Student: Which surface of the target does this nanobody cover? The target is a Spy0128 family protein from Bacilli, possibly just one domain of it.

Target sequence: MTNTYKAAETKATITATKALNGSTLKDDQFEFELKEGAKVVGTAKNKADGTVTFEDITYTEVGEHEYTVTEKAGNEAGVTYDSKSYTVKVKVTDNGQGQLEATVTDNNPTITNTYKAAETKATITAKKY

Starting nanobody: QVQLQESGGGVVGPGGSLRLACAFSGRTDGIIIFAWFRQTPGEERDFVAAIVRSNGVTSYGDFVEGRFTITRDNAKNTVNLQMNFLKPEDTADYYCAAIVFYRSSPPKTYWGQGTQVTVSS

Modelled complex:
Amino acid sequence: MTNTYKAAETKATITATKALNGSTLKDDQFEFELKEGAKVVGTAKNKADGTVTFEDITYTEVGEHEYTVTEKAGNEAGVTYDSKSYTVKVKVTDNGQGQLEATVTDNNPTITNTYKAAETKATITAKKY
Amino acid sequence: QVQLQESGGGVVGPGGSLRLACAFSGRTDGIIIFAWFRQTPGEERDFVAAIVRSNGVTSYGDFVEGRFTITRDNAKNTVNLQMNFLKPEDTADYYCAAIVFYRSSPPKTYWGQGTQVTVSS
């Protein structure tokens, strides 16, 4: 065994802001994935106020990490889902004083869905009965 | 850190209107969401309205039913809640909130002191 230098671990929190045009955003209405490559490393759901927070990620080594935040496609009527992938990068460095530090780039993307009510005769007839 | 001060609460009859204001001061650059919540004694705070800083998109609690409007005035550093067609069940303490995000930390919510709205017949 050898004694080697090891800096104390650090954490990063990846988040997003959810917006819904045209309707009321509700708690847990939409679901999100955090991926590193093809691997899903976290999931989260929105709050009604628009916040989306993934569980903390702990880093024990220097390095660079690239994540994507995506919204899981849903089937809620009238909703057009944001299908873009949002890249979030984490760079872990050693501060030279025994502590790792995480720098997060492009954190908290805004992910926006749009609601538009369908206008059909079938919809109108059902409401009257 | 950010500081919030509500104003505009009071007593009004059913069907009446009030306009609440929230003044933001201190460190405001990290605010990502401006919001209003309300609370009645013995209950948890209910979401009333929010506006997303980056794109201005608004959301409202279900009970609002189109009666309230959240707006932002960047020049005055305020967020307002216009409340119309007030009902007795809207009686509550109304809290302004700022959801603040910096770098790697989870978002944190900062609260004002609250302003009472009472709707009585």

Tutor: It covers a threonine-rich face of strands, including the target's Thr13, Thr15, Thr17, Thr51 and Thr110, and the loops around Thr24, Asp49 and Asn108. Numbering is sequential along each chain and follows no antibody scheme. All the structures and binding outcomes here are computed, not measured. Each trial is compared with the baseline, the best design so far.

Student: Is the binder's Ser59Asp, in CDR2, predicted to improve binding?

Tutor: No, it is a large regression. Ser59 only grazes the target's Leu25 and Ala48, yet with aspartate no reliable complex emerges. A negative charge near the target's Asp49 may be unwelcome.

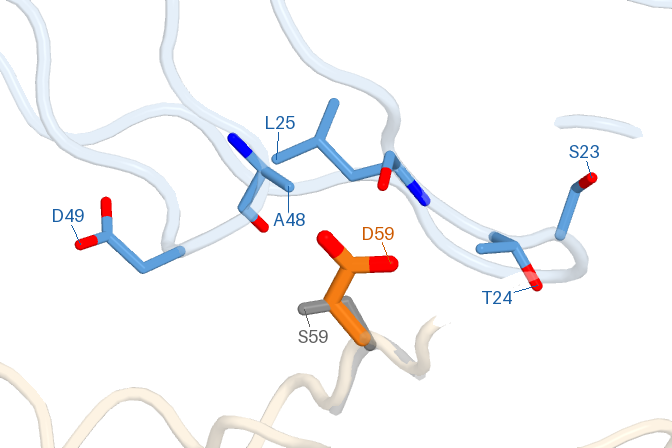
Ser59Asp laid onto the baseline pose near the target's Leu25, Ala48 and Asp49, with the old side chain gray, the new one orange and target residues blue. The close-ups each come from a single predicted structure, whose polar contacts are dashed; only those that persist from model to model count as bonds in the text.

Student: Does Val57Tyr, also in CDR2, impair modelled binding?

Tutor: Yes, binding is impaired. Val57 rests against the target's Ala19 and Asn21, while the tyrosine variant has no dependable placement. The ring may fit poorly where a compact side chain sits.

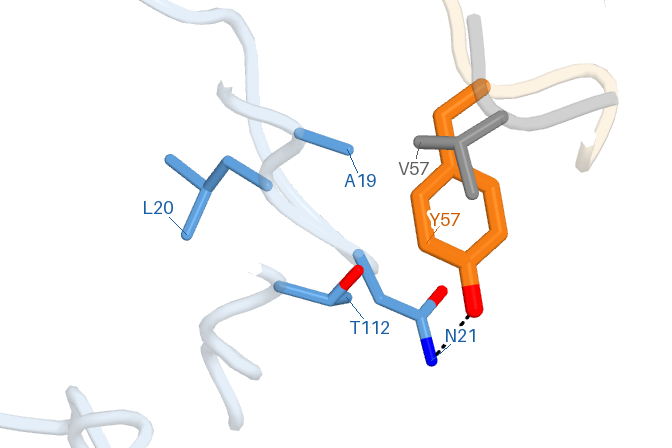
Val57Tyr beside the target's Ala19, Leu20 and Asn21.

Student: Would Ile32Gln in CDR1, together with Val57Asn, tighten or loosen the predicted grip?

Tutor: Loosen it. Ile32 lightly brushes the target's Thr17 and Asn108, and Val57 meets its Ala19 and Asn21. With both made polar, the pose becomes uncertain. Lost nonpolar contact could be the cause, but neither substitution can be blamed individually.

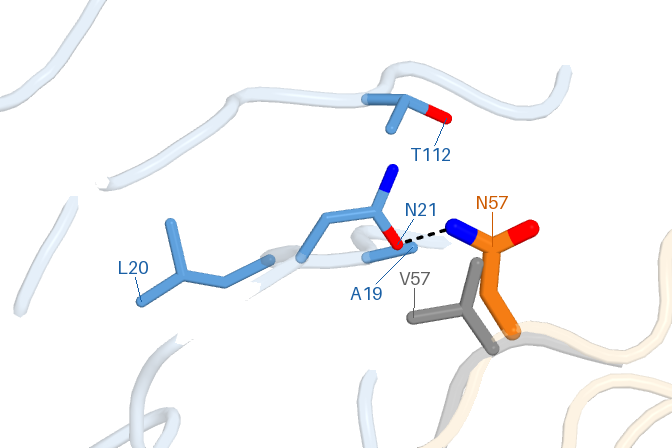
Val57Asn near the target's Ala19, Leu20 and Asn21.

Student: Does Pro106Leu, in CDR3, strengthen or weaken the computed complex?

Tutor: It weakens it. Pro106 lies against the target's Thr13, and leucine leaves no convincing pose. Proline restricts the backbone, so it may help hold the loop in shape.

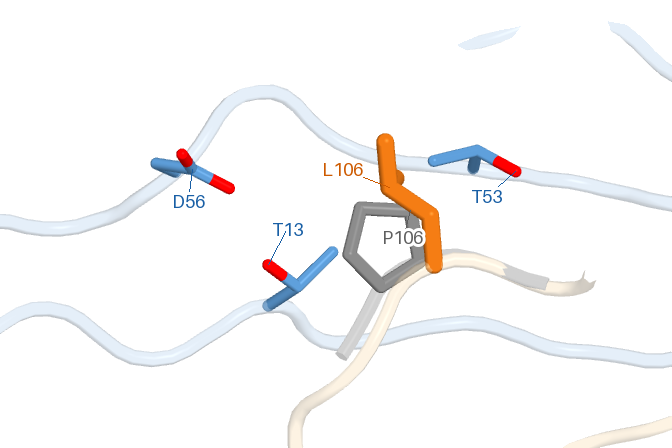
Pro106Leu with the target's Thr13, Thr53 and Asp56.

Student: Is Ile33Ser, in CDR1, expected to be an improvement?

Tutor: No, a severe regression. Ile33 nestles against the target's Thr17 and Gly50, and the serine variant cannot be placed reliably. A small polar side chain probably leaves the threonine's methyl group and the exposed glycine backbone uncovered.

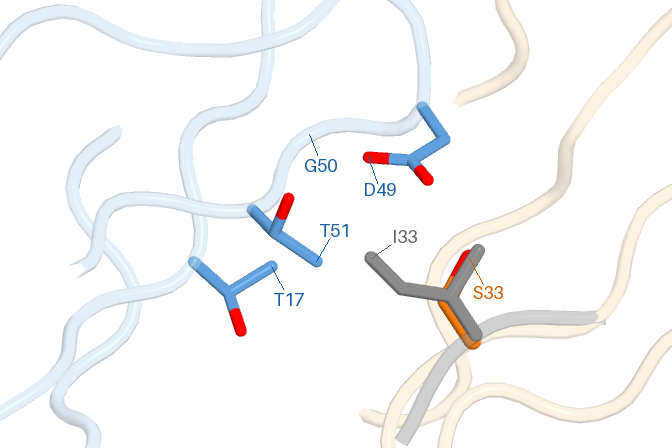
Ile33Ser near the target's Thr17, Gly50 and Thr51.

Student: Does Phe101Val, in CDR3, impair predicted binding?

Tutor: No, it improves binding greatly, and this variant becomes the baseline. Phenylalanine presses against the target's Thr15, Asn107 and Asn108, whereas valine only skims them. Lighter contact does not itself explain the gain, but the ring may have crowded the site and kept the rest of the binder from settling.

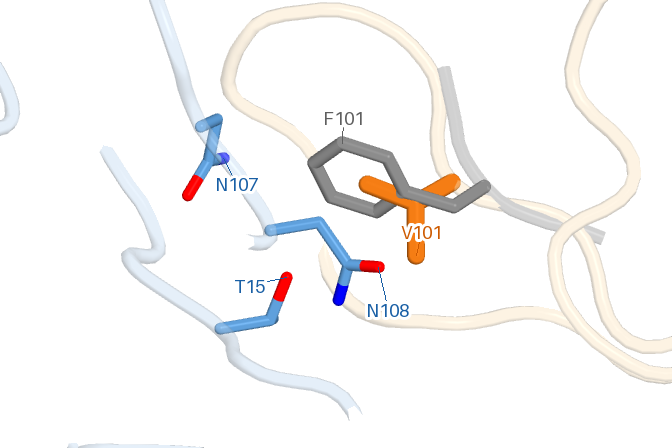
Phe101Val facing the target's Thr15, Asn107 and Asn108.

Student: Would Ile33Leu tighten or loosen the modelled grip?

Tutor: Loosen it sharply. In this baseline Ile33 contacts the target's Thr17, Gly50 and Thr51, and leucine yields no trustworthy pose. The two residues are equally large and similarly nonpolar, so isoleucine's branch close to the backbone seems to matter. With the serine result, that suggests a site selective for shape.

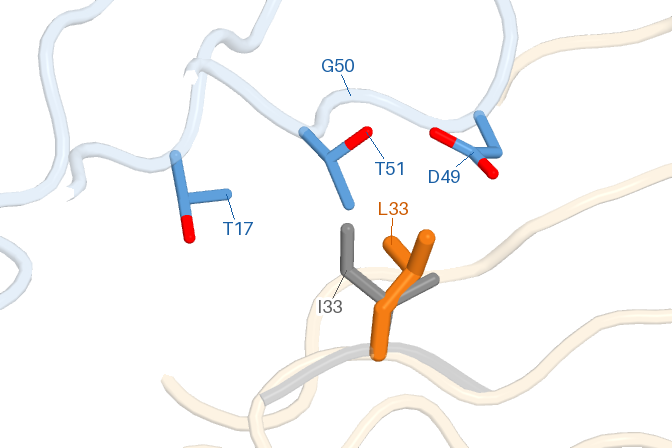
Ile33Leu overlaid on the baseline pose by the target's Thr17, Gly50 and Thr51.

Student: Does Val52Arg, in CDR2, strengthen or weaken the predicted complex?

Tutor: It weakens it greatly. Val52 sits on the target's Thr17, and with arginine the binder finds no clear position. A long, charged side chain may lack both room and a partner here.

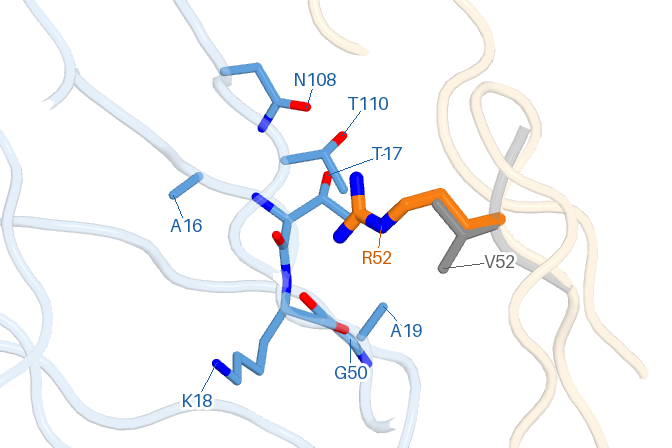
Val52Arg placed on the baseline pose near the target's Thr17, Lys18 and Ala19.

Student: Do Ile32Pro and Pro106Thr together improve computed binding?

Tutor: No, they are a large step back. Ile32 now leans on the target's Asn108, while proline only grazes that residue and Thr17. The binder's Thr106 keeps the contact with the target's Thr13 and adds a hydrogen bond to it. However, the binder's Arg103 loses its backbone hydrogen bond to the target's Asn107, and the binder's Ser104 leaves the target's Ala12. This trial alone cannot apportion the damage.

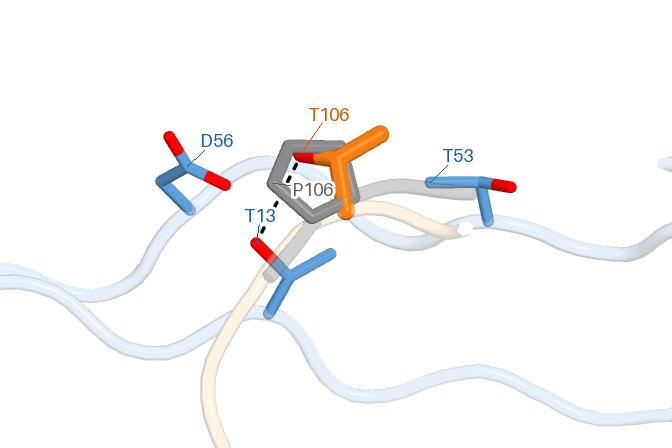
Pro106Thr beside the target's Thr13, Thr53 and Asp56.

Student: Is Ser104Tyr, in CDR3, expected to impair binding?

Tutor: Yes, it is. Ser104 touches the target's Ala12 and hydrogen-bonds with its Thr13, including backbone to backbone. Tyrosine lies against the target's Ala102 and Thr103 instead. The binder also loses Val57's contact with the target's Asn21 and Arg103's bond to the target's Asn107, so accommodating the ring may shift the wider interface.

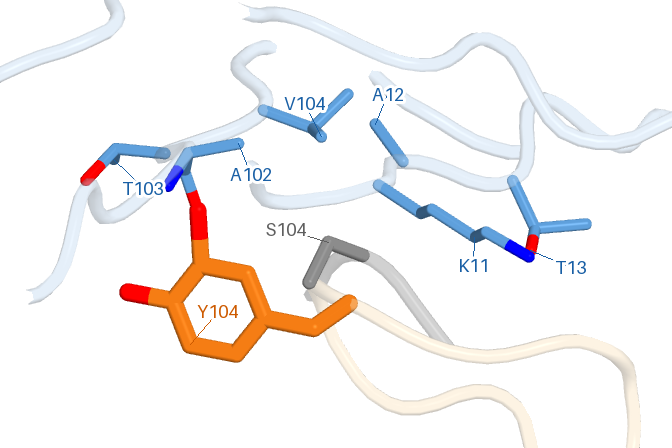
Ser104Tyr among the target's Ala12, Thr13, Ala102 and Thr103.

Student: Would Val101Asn tighten or loosen the predicted grip?

Tutor: Loosen it. In place of valine's light touch, asparagine hydrogen-bonds to the target's Thr15 and rests on its Asn108. That bond may not repay the cost of stripping water from an amide. Since valine also beats phenylalanine, this position appears to suit something both small and nonpolar.

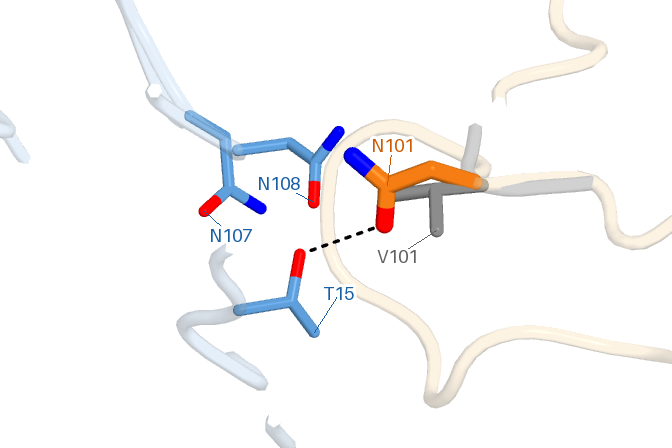
Val101Asn near the target's Thr15, Asn107 and Asn108.

Student: Does Ile32Pro alone strengthen or weaken the modelled complex?

Tutor: It weakens it severely. Ile32 contacts the target's Asn108, and proline leaves the pose unresolved, perhaps by distorting CDR1 right beside Ile33. This substitution could therefore account for the earlier loss alongside Pro106Thr, whose own effect remains unknown.

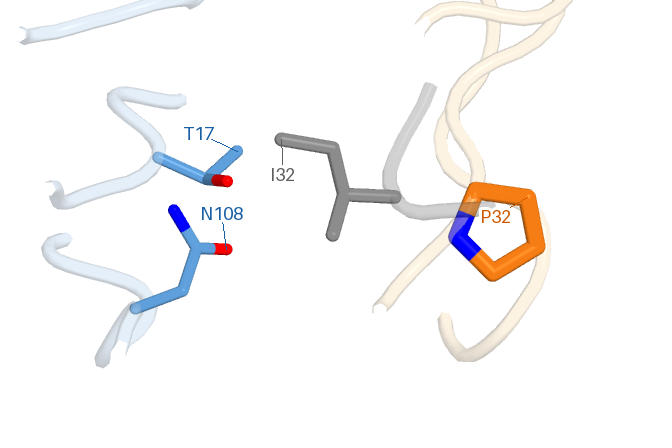
Ile32Pro superimposed on the baseline pose near the target's Thr17 and Asn108.

Student: Is the CDR3 pair Ile99Tyr and Arg103Pro a predicted improvement?

Tutor: Yes, an improvement, and both enter the baseline. Ile99 touches the target's Asp49 and Thr51, while tyrosine keeps only Thr51. Arg103's backbone bond to the target's Asn107 gives way to a bond between the backbones of Pro103 and the target's Val104. The binder's Val101 settles against the target's Asn107, and the binder's Pro107 reaches the target's Thr13.

There are losses too: the binder's Val57 leaves the target's Asn21, and the binder's Ser104 gives up the target's Ala12 and its backbone pairing with Thr13. The loop seems to reseat, possibly stiffened by proline, but the credit belongs to the pair.

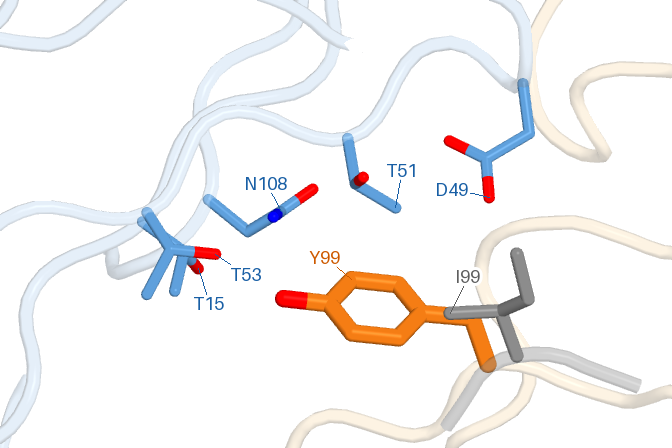
Ile99Tyr with the target's Asp49, Thr51 and Thr53.

Student: Does Ser59Thr impair computed binding?

Tutor: Yes, it does. In this baseline Ser59 touches the target's Leu25 and hydrogen-bonds to the backbone of its Ala48. Threonine bonds to the Leu25 backbone instead and contacts the target's Asp49, while the binder's Tyr60 loses its backbone bond to the target's Thr24. An extra methyl group seems enough to disturb this arrangement.

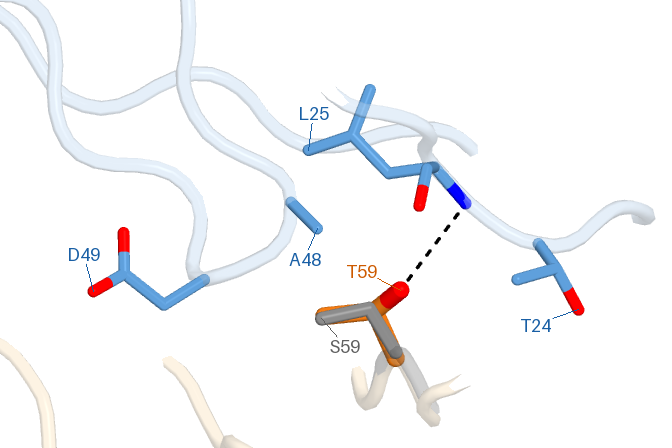
Ser59Thr among the target's Thr24, Leu25, Ala48 and Asp49.

Student: Would Asn55Asp in CDR2, with Pro103Ser, tighten or loosen the expected grip?

Tutor: Loosen it drastically. The binder's Asn55 skims the target's Ala19, Thr110 and Thr112, and Pro103 bonds with the target's Val104 backbone. The variant has no credible pose. An unpaired charge or a more flexible CDR3 could be responsible, and the two cannot be separated here.

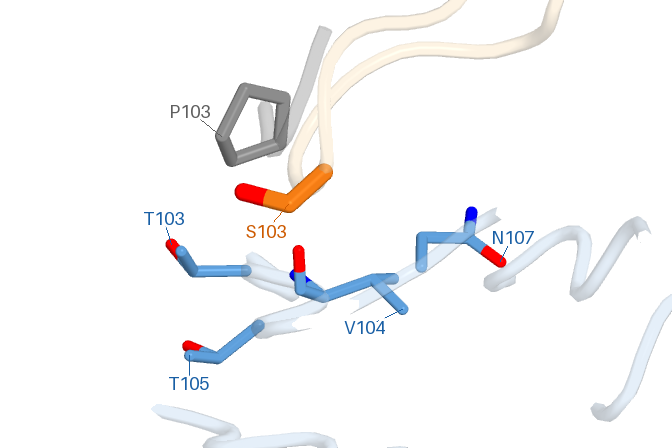
Pro103Ser laid over the baseline pose near the target's Thr103, Val104 and Asn107.

Student: Does Ile32Val strengthen or weaken the predicted complex?

Tutor: It strengthens it, and the substitution joins the baseline. Valine keeps isoleucine's contact with the target's Asn108, and the binder's Val57 regains the target's Asn21. Trimming a carbon while keeping the branched, nonpolar shape may let the binder sit better, though the local contacts show no clear cause.

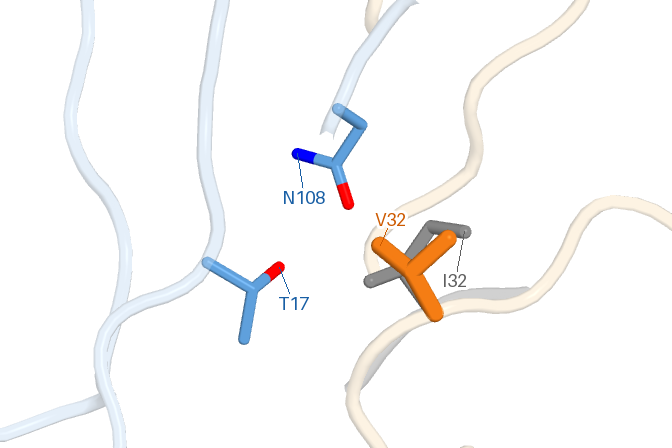
Ile32Val beside the target's Thr17 and Asn108.

Student: Do Val52Tyr and Pro103Trp together improve modelled binding?

Tutor: No, they are a major regression. The baseline has Val52 on the target's Thr17 and Pro103 bonded to the target's Val104, but with these rings no reliable complex forms. Crowding at position 52 would fit the arginine result, although replacing the proline could matter as well.

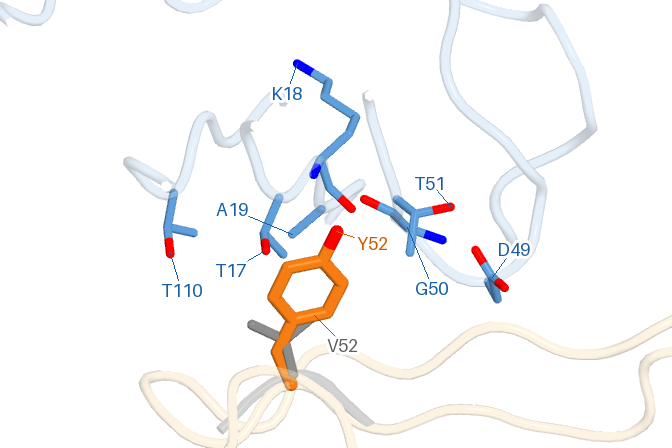
Val52Tyr overlaid on the baseline pose near the target's Thr17, Ala19 and Gly50.

Student: Does Ser59Phe impair predicted binding?

Tutor: Yes, severely. Ser59 hydrogen-bonds to the target's Ala48 backbone, which a phenylalanine side chain cannot do, and the pose becomes uncertain. Aspartate, threonine and phenylalanine all fare worse than serine, suggesting a tight spot suited to a small hydroxyl side chain.

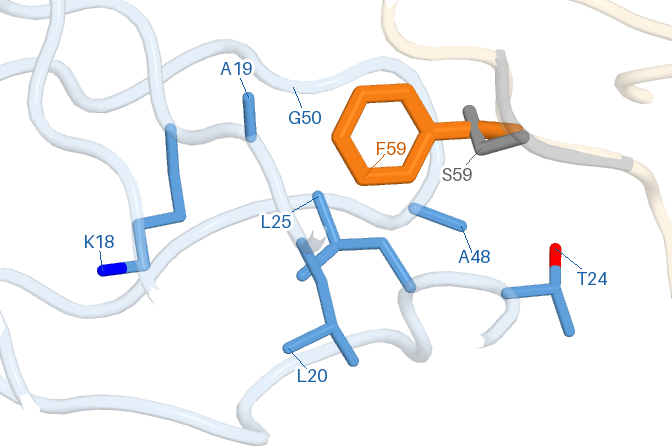
Ser59Phe placed on the baseline pose among the target's Leu20, Leu25 and Ala48.

Student: Which design comes out best overall?

Tutor: The one carrying Ile32Val, Ile99Tyr, Phe101Val and Arg103Pro. It is predicted to bind far better than the start, with a confidently modelled interface.

Final nanobody: QVQLQESGGGVVGPGGSLRLACAFSGRTDGIVIFAWFRQTPGEERDFVAAIVRSNGVTSYGDFVEGRFTITRDNAKNTVNLQMNFLKPEDTADYYCAAYVVYPSSPPKTYWGQGTQVTVSS

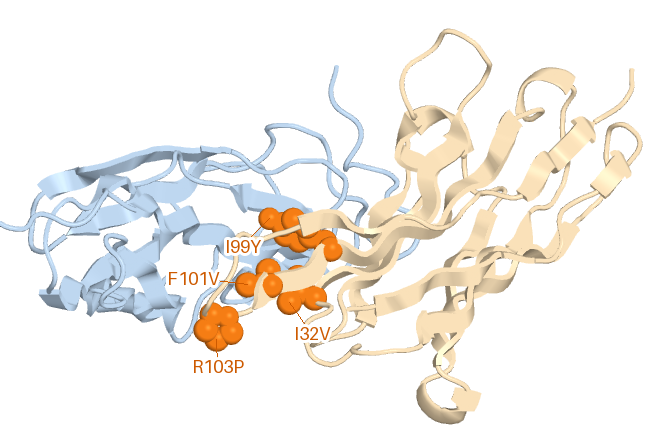
The whole final complex, with the target pale blue, the binder pale orange and the side chains that differ from the start as orange spheres.

Student: So what does this target want from a binder?

Tutor: The predictions favor compact, branched, nonpolar side chains over the strands and neighboring loops. The binder's Ile33 and Val52 cover the target's Thr17, Val57 meets its Ala19 and Asn21, and Val32 and Val101 meet its Asn108. In CDR3 they favor Tyr99 and Pro103 as a pair, against the target's Thr51 and Val104 respectively, and keeping the binder's Ser104 and Pro106.

Among the polar contacts, they favor the binder's small Ser59, bonded to the target's Ala48 backbone. The final model also has the binder's Ser54 and Asn55 bonded to the target's Thr110 and Thr112. From the framework, Phe47 rests on the target's Ala48 and Asp49, Tyr60 bonds to its Thr24, and Asp62 forms a salt bridge with its Lys26, though none of these is tested alone.

The predictions disfavor aromatic rings at binder positions 57, 59, 101 and 104, arginine at 52, aspartate at 59, proline at 32, and even leucine at 33. On this surface, a well-fitting shape appears to count for more than added bulk or an extra hydrogen bond.